# Mutating a minibinder against a MarR-type protein

The target is an HTH marR-type domain-containing protein.

Target sequence: MKVNTGAGRGETRDPSDTAQLAYDLRLAMGRVTRRLRQAHAVGDVNLSGVSVLSRLSNDGPDTPTALAEMERVRPQAMASTLTLLEQRGLIGRSPDPADGRRSIVAITDEGRTMLAERRSESVHRLGAVLEEFTADERAALAAALPLLDRLAEQL

Starting binder sequence: GKPMTKLERLIERLENHYREKYGDDDPIVKKLKLIKDFFPPSEIPDDEFPVDEDAFDIDNLEQVKNLFYRFDAIAENL

Modelled complex:
Amino acid sequence: MKVNTGAGRGETRDPSDTAQLAYDLRLAMGRVTRRLRQAHAVGDVNLSGVSVLSRLSNDGPDTPTALAEMERVRPQAMASTLTLLEQRGLIGRSPDPADGRRSIVAITDEGRTMLAERRSESVHRLGAVLEEFTADERAALAAALPLLDRLAEQL
Amino acid sequence: GKPMTKLERLIERLENHYREKYGDDDPIVKKLKLIKDFFPPSEIPDDEFPVDEDAFDIDNLEQVKNLFYRFDAIAENL
């Protein structure tokens, strides 16, 4: 049963309704985001590694010193992250052409594949949950997507 | 209780600094609030998201933007 008084605060469109919607939407998106982030299993690349791989993928090769500065981490923390990524074949090293004593770190094809698989895994997890929704519920979510795009553009 | 993470301390310092200086409507304050909603720093251990909090210059906008880039990179690859 729909309870709509038009006068009650439960169904009203006063200014606080917009504020409440904004709060609820932010909370809901945060909850989904945390569940997707946390779903990646033990032994996966940690958040520092994901950040470094994404930076190398988007911005190209760089030195460990520059990466540590941009990521705002101590050199030893960056060295540890890079060692783990290299051990997994996700980055490679080569001599810096400008200074052969330094190395240049670059993402590998395996590293790009890992990032793509991480995103694909999240899509599959969402899809599995959405399969248990009704067709009307999936349609409601699909109709909201252009609105979310507008929010992202205008924020 | 449980000790704060380094990221948690850094986010708190940044939010307090920019809110006190420019108010709640400042874009940096708004971004920090969004980060806390999507990546609650109390849930992120120090070895998962290391930061050099002692060397962080909270008045340096380039450093703040670089920190935000890290979160954007993670969000792009959820």

All structures and outcomes here are computed predictions, and none comes from a measurement.

1. The first candidate puts glutamate in place of the binder's Asp47. Predicted affinity is about the same, so the starting design remains the running best. Either loop residue hydrogen-bonds to the target's Asn46 through its backbone, which may be why a longer side chain makes little difference.

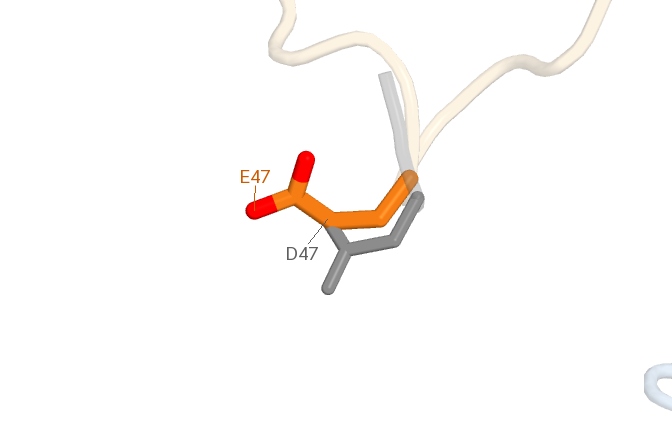
Glutamate in place of Asp47, with the old side chain gray and the new one orange; target residues, blue in close-ups, are too distant to appear. Only one of the repeated predictions is pictured each time, with dashes for its possible hydrogen bonds; the description keeps to bonds found in a majority of the models.

2. With glycine in place of Ala55, the binder comes out ahead in the prediction and becomes the running best. Alanine only grazes the target's Arg72, whereas glycine makes a backbone hydrogen bond to it. Glycine's flexibility probably lets the loop turn toward the arginine.

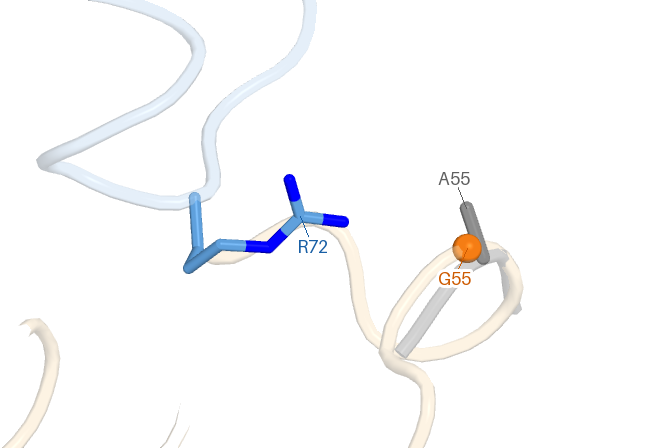
Glycine in place of Ala55, beside the target's Arg72.

3. Tyrosine in place of the binder's Asp52 lowers predicted affinity and is dropped. The loop keeps its backbone hydrogen bond with the target's Arg72 and still rests on Val73 and Arg74. A neutral ring cannot keep the salt bridge to Arg74, however, and that is the likely cost.

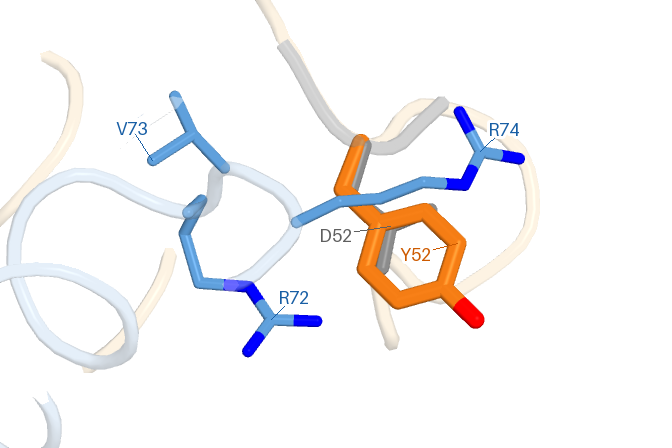
Tyrosine in place of Asp52, with the target's Arg72, Val73 and Arg74.

4. Next come leucine in place of Asp47 and histidine in place of Ala73. This binder falls far behind in the prediction and is discarded, with no reliable placement on the target. Ala73, in the binder's third helix, brushes the target's Val50, Ser51 and Ser54, so histidine may be too bulky there. The leucine in the loop could also be responsible.

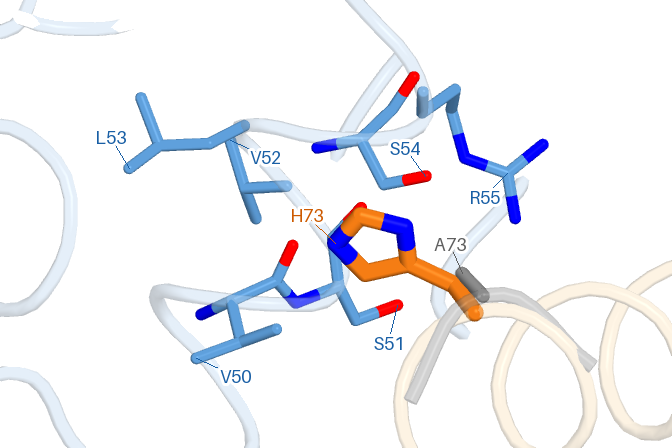
Histidine in place of Ala73, laid onto the earlier design's pose beside the target's Val50 through Arg55.

5. The binder's loop takes glutamate in place of Phe39 and isoleucine in place of Phe56. Predicted affinity is far lower, and neither is kept. Glutamate adds a salt bridge to the target's Arg37, but isoleucine scarcely reaches the target's Arg72, where the phenylalanine lay. The binder's Phe49 and Pro50 also lose some packing. These losses may outweigh the new charge pair, though the mutations cannot be judged separately.

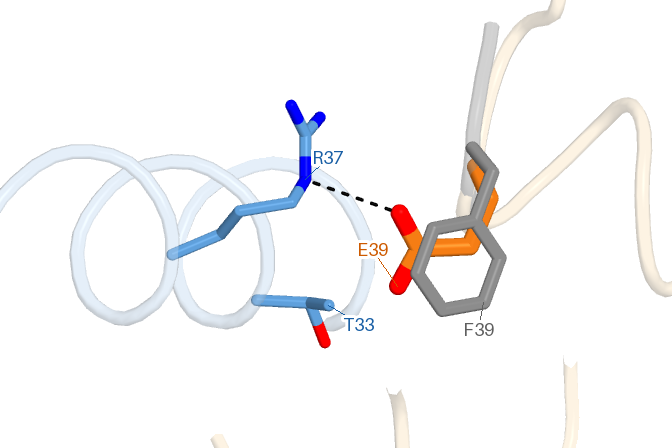
Glutamate in place of Phe39, with the target's Thr33 and Arg37.

6. A candidate with histidine in place of the binder's Glu48 comes out behind in the prediction, so the running best stands. Glutamate lies against the target's Asn46 and Leu47, and its side chain hydrogen-bonds to the Leu47 backbone. Histidine pairs backbone to backbone with the target's Leu47 and Ser48 but lacks that side-chain bond and the Leu47 packing, which plausibly explains the decline.

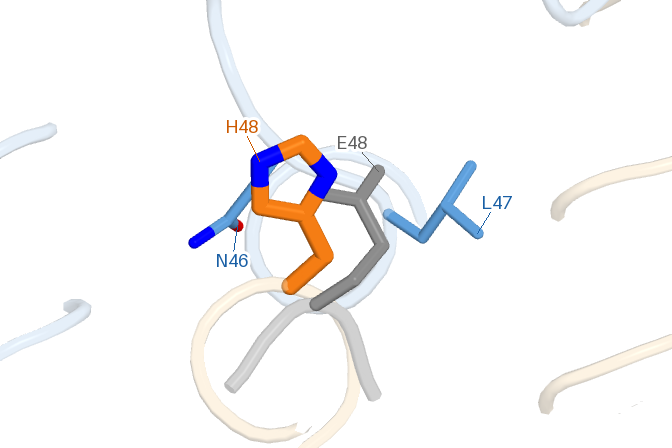
Histidine in place of Glu48, with the target's Asn46 and Leu47.

7. Two mutations enter the binder's third helix: proline in place of Leu61 and histidine in place of Tyr69. Predicted affinity is higher, and both join the running best. Position 61 has no lasting target contact before or after. Histidine stays against the target's Arg55 and hydrogen-bonds to it, where tyrosine bonded to the target's Asp59. The binder's Asn66 also gains contact with the target's Arg72. Neither mutation can be credited alone.

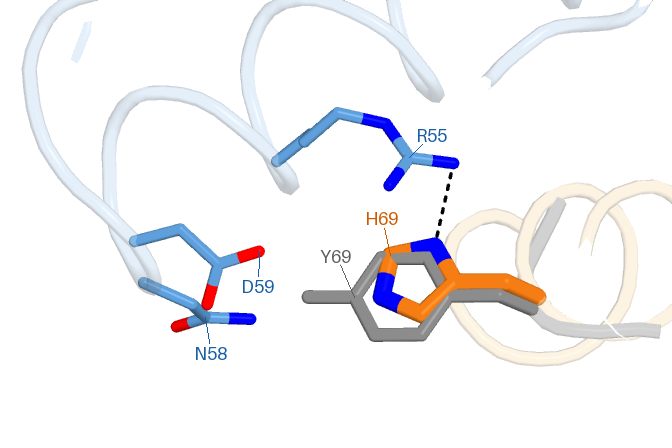
Histidine in place of Tyr69, with the target's Arg55, Asn58 and Asp59.

8. Putting alanine back in place of the binder's Gly55 gives lower predicted affinity, so glycine stays. The backbone hydrogen bond to the target's Arg72 disappears, as does the binder's Asn66 contact with that arginine. This supports the idea that the loop benefits from glycine's freedom here.

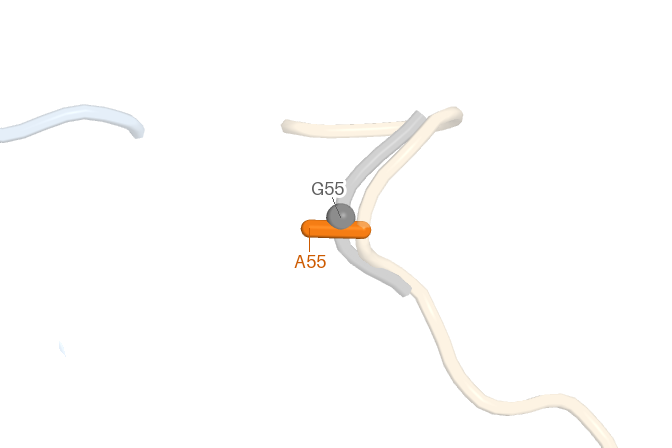
Alanine in place of Gly55, with no target residue near enough to draw.

9. Serine in place of the binder's Pro50 comes out ahead in the prediction and is carried forward. Proline sits against the target's Ser48, Val73 and Ala77, and serine trades that packing for a backbone hydrogen bond to Ser48. The binder's Arg70 gains a bond to Ser48 too. Unlike proline, serine has a backbone NH to donate, which may suit this polar spot.

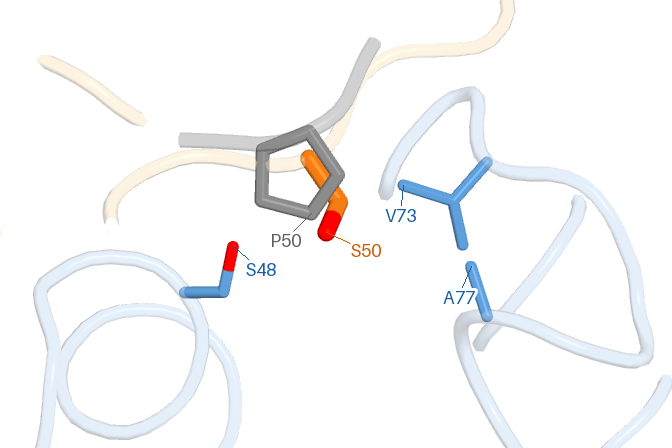
Serine in place of Pro50, with the target's Ser48, Val73 and Ala77.

10. This candidate has phenylalanine in place of the binder's Glu43 and methionine in place of its Glu76. It lands far behind in the prediction, without a dependable bound arrangement, and is set aside. Glu43 had only skimmed the target's Arg34, Arg37 and Gln38, and Glu76 its Ser54, Asn58 and Arg119. Such faint contacts explain little, though removing negative charge near arginines may contribute.

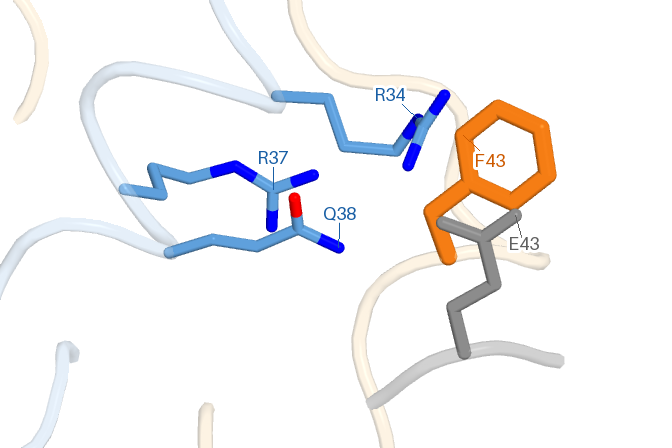
Phenylalanine in place of Glu43, with the target's Arg34, Arg37 and Gln38.

11. At the binder's C-terminus, tyrosine in place of Leu78 makes predicted affinity far lower, and leucine is retained. Leucine nestles against the target's Thr33 and Arg37. Tyrosine leaves Thr33 and reaches the target's His40, Leu47 and Arg118, while the binder's Asn77 loses its backbone bond to Arg118. Despite touching more of the target, the larger ring may unsettle the end of the helix.

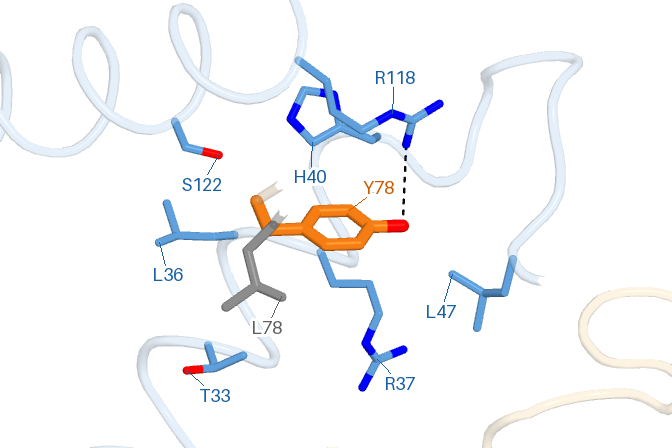
Tyrosine in place of Leu78, among target residues including Thr33, Arg37, His40, Leu47 and Arg118.

12. With isoleucine in place of Phe38 and glutamate in place of Asp52, the binder comes out behind in the prediction, and both are dropped. Phe38, in the second helix, covers the target's Met29, Gly30 and Thr33, but isoleucine reaches only Thr33. Glutamate moves the salt bridge from the target's Arg74 to its Arg72. Either change could account for the result.

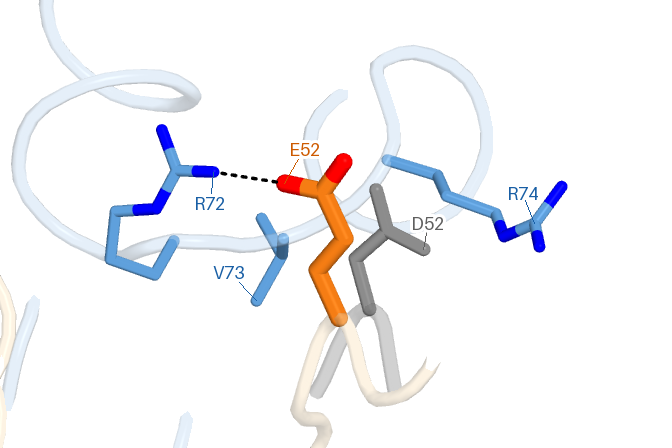
Glutamate in place of Asp52, with the target's Arg72, Val73 and Arg74.

13. Leucine goes in place of the binder's Glu48. Predicted affinity is far lower, so glutamate stays. The modelled complex is too uncertain to show new contacts, but leucine's side chain cannot hydrogen-bond to the backbone of the target's Leu47. Together with the histidine result, this suggests that glutamate's bond helps anchor the loop.

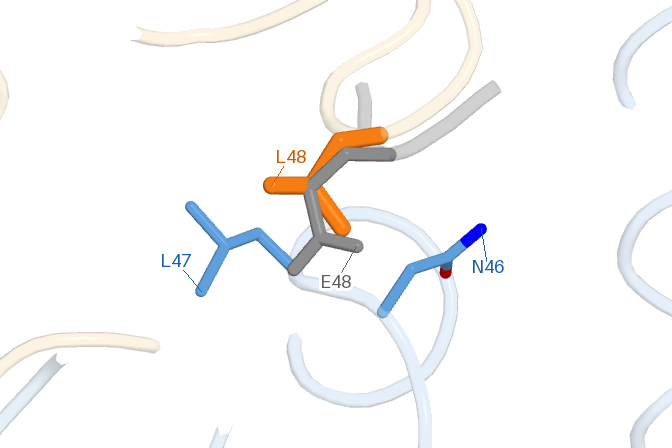
Leucine in place of Glu48, with the target's Asn46 and Leu47.

14. Asparagine in place of Asp37 and arginine in place of Glu43 leave the binder far behind in the prediction, and neither is adopted. Asparagine hydrogen-bonds to the target's Arg26 but gives up the salt bridge, while the new arginine brings positive charge close to the target's Arg34. Both plausibly weaken the attraction to this basic helix, in unknown shares.

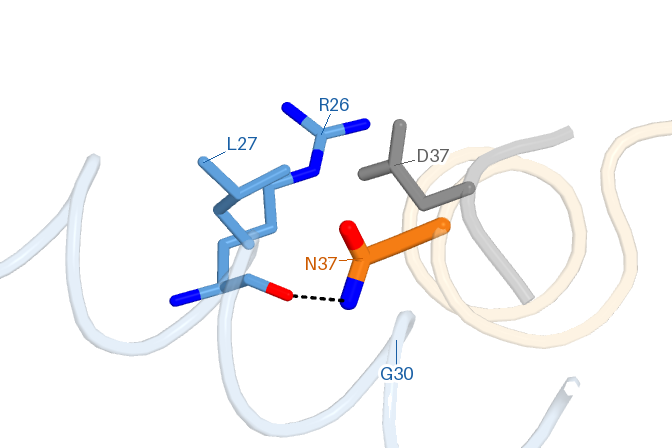
Asparagine in place of Asp37, with the target's Arg26, Leu27 and Gly30.

15. Lysine in place of the binder's Glu62 leaves predicted affinity essentially unchanged, and the running best holds. Neither residue makes steady contact with the target from this spot on the third helix, which is probably why the charge reversal is tolerated.

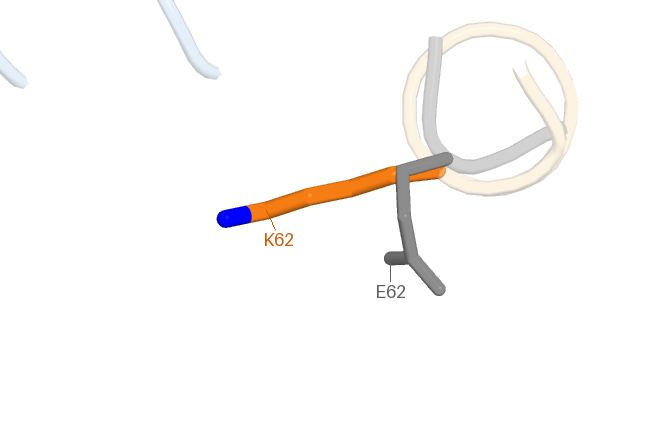
Lysine in place of Glu62, with no target residue near enough to draw.

16. Threonine in place of the binder's Ser50 comes out about level in the prediction, so serine remains. Threonine keeps the backbone hydrogen bond to the target's Ser48 and adds contact with its Val73. The backbone bond, which proline lacked, seems to matter more here than packing does.

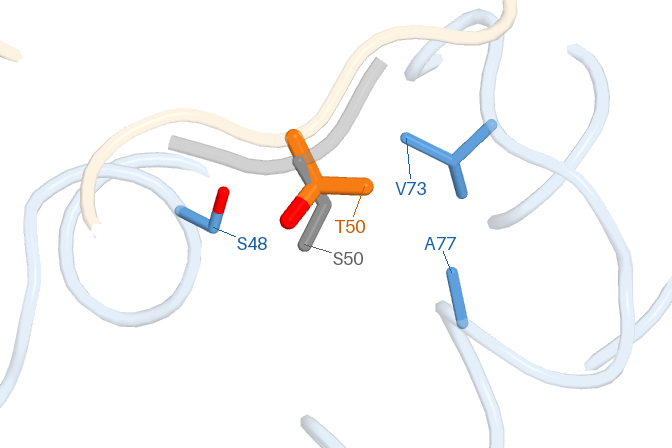
Threonine in place of Ser50, with the target's Ser48, Val73 and Ala77.

The best design overall is candidate 9, with far higher predicted affinity than the start. It carries Ser50, Gly55, Pro61 and His69.

Final binder sequence: GKPMTKLERLIERLENHYREKYGDDDPIVKKLKLIKDFFPPSEIPDDEFSVDEDGFDIDNPEQVKNLFHRFDAIAENL

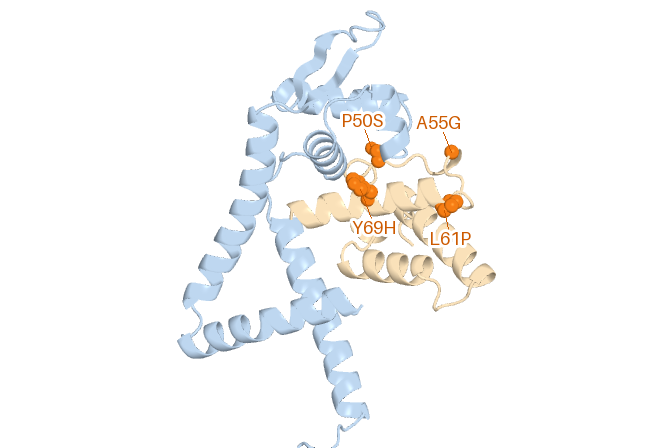
The final complex, with the target pale blue, the binder pale orange and the side chains that differ from the start as orange spheres.

Against this arginine-rich target, the predictions favor well-placed acidic side chains. The binder's Asp37 pairs with the target's Arg26, and its Asp52 and Asp54 with the target's Arg74. Glutamate is preferred at binder position 48, where it bonds to the backbone of the target's Leu47. In the same loop, glycine at 55 and serine or threonine at 50 appear to help backbone hydrogen bonds form. Pro61 and His69 are supported only as a pair, and the earlier contacts of His69 and Gly55 are not evident in the final model.

The predictions also favor keeping the binder's aromatic Phe38, Phe39 and Phe56, although each was changed only alongside another residue, and leucine at 78 against the target's Thr33 and Arg37. The binder's Arg70, Ile74 and Asn77 add a salt bridge, packing and hydrogen bonds from the third helix, but were never varied. The changes to avoid, by these predictions, are removing the anchoring acids, bringing positive charge near the target's arginines, and adding bulk at binder position 78 or possibly 73.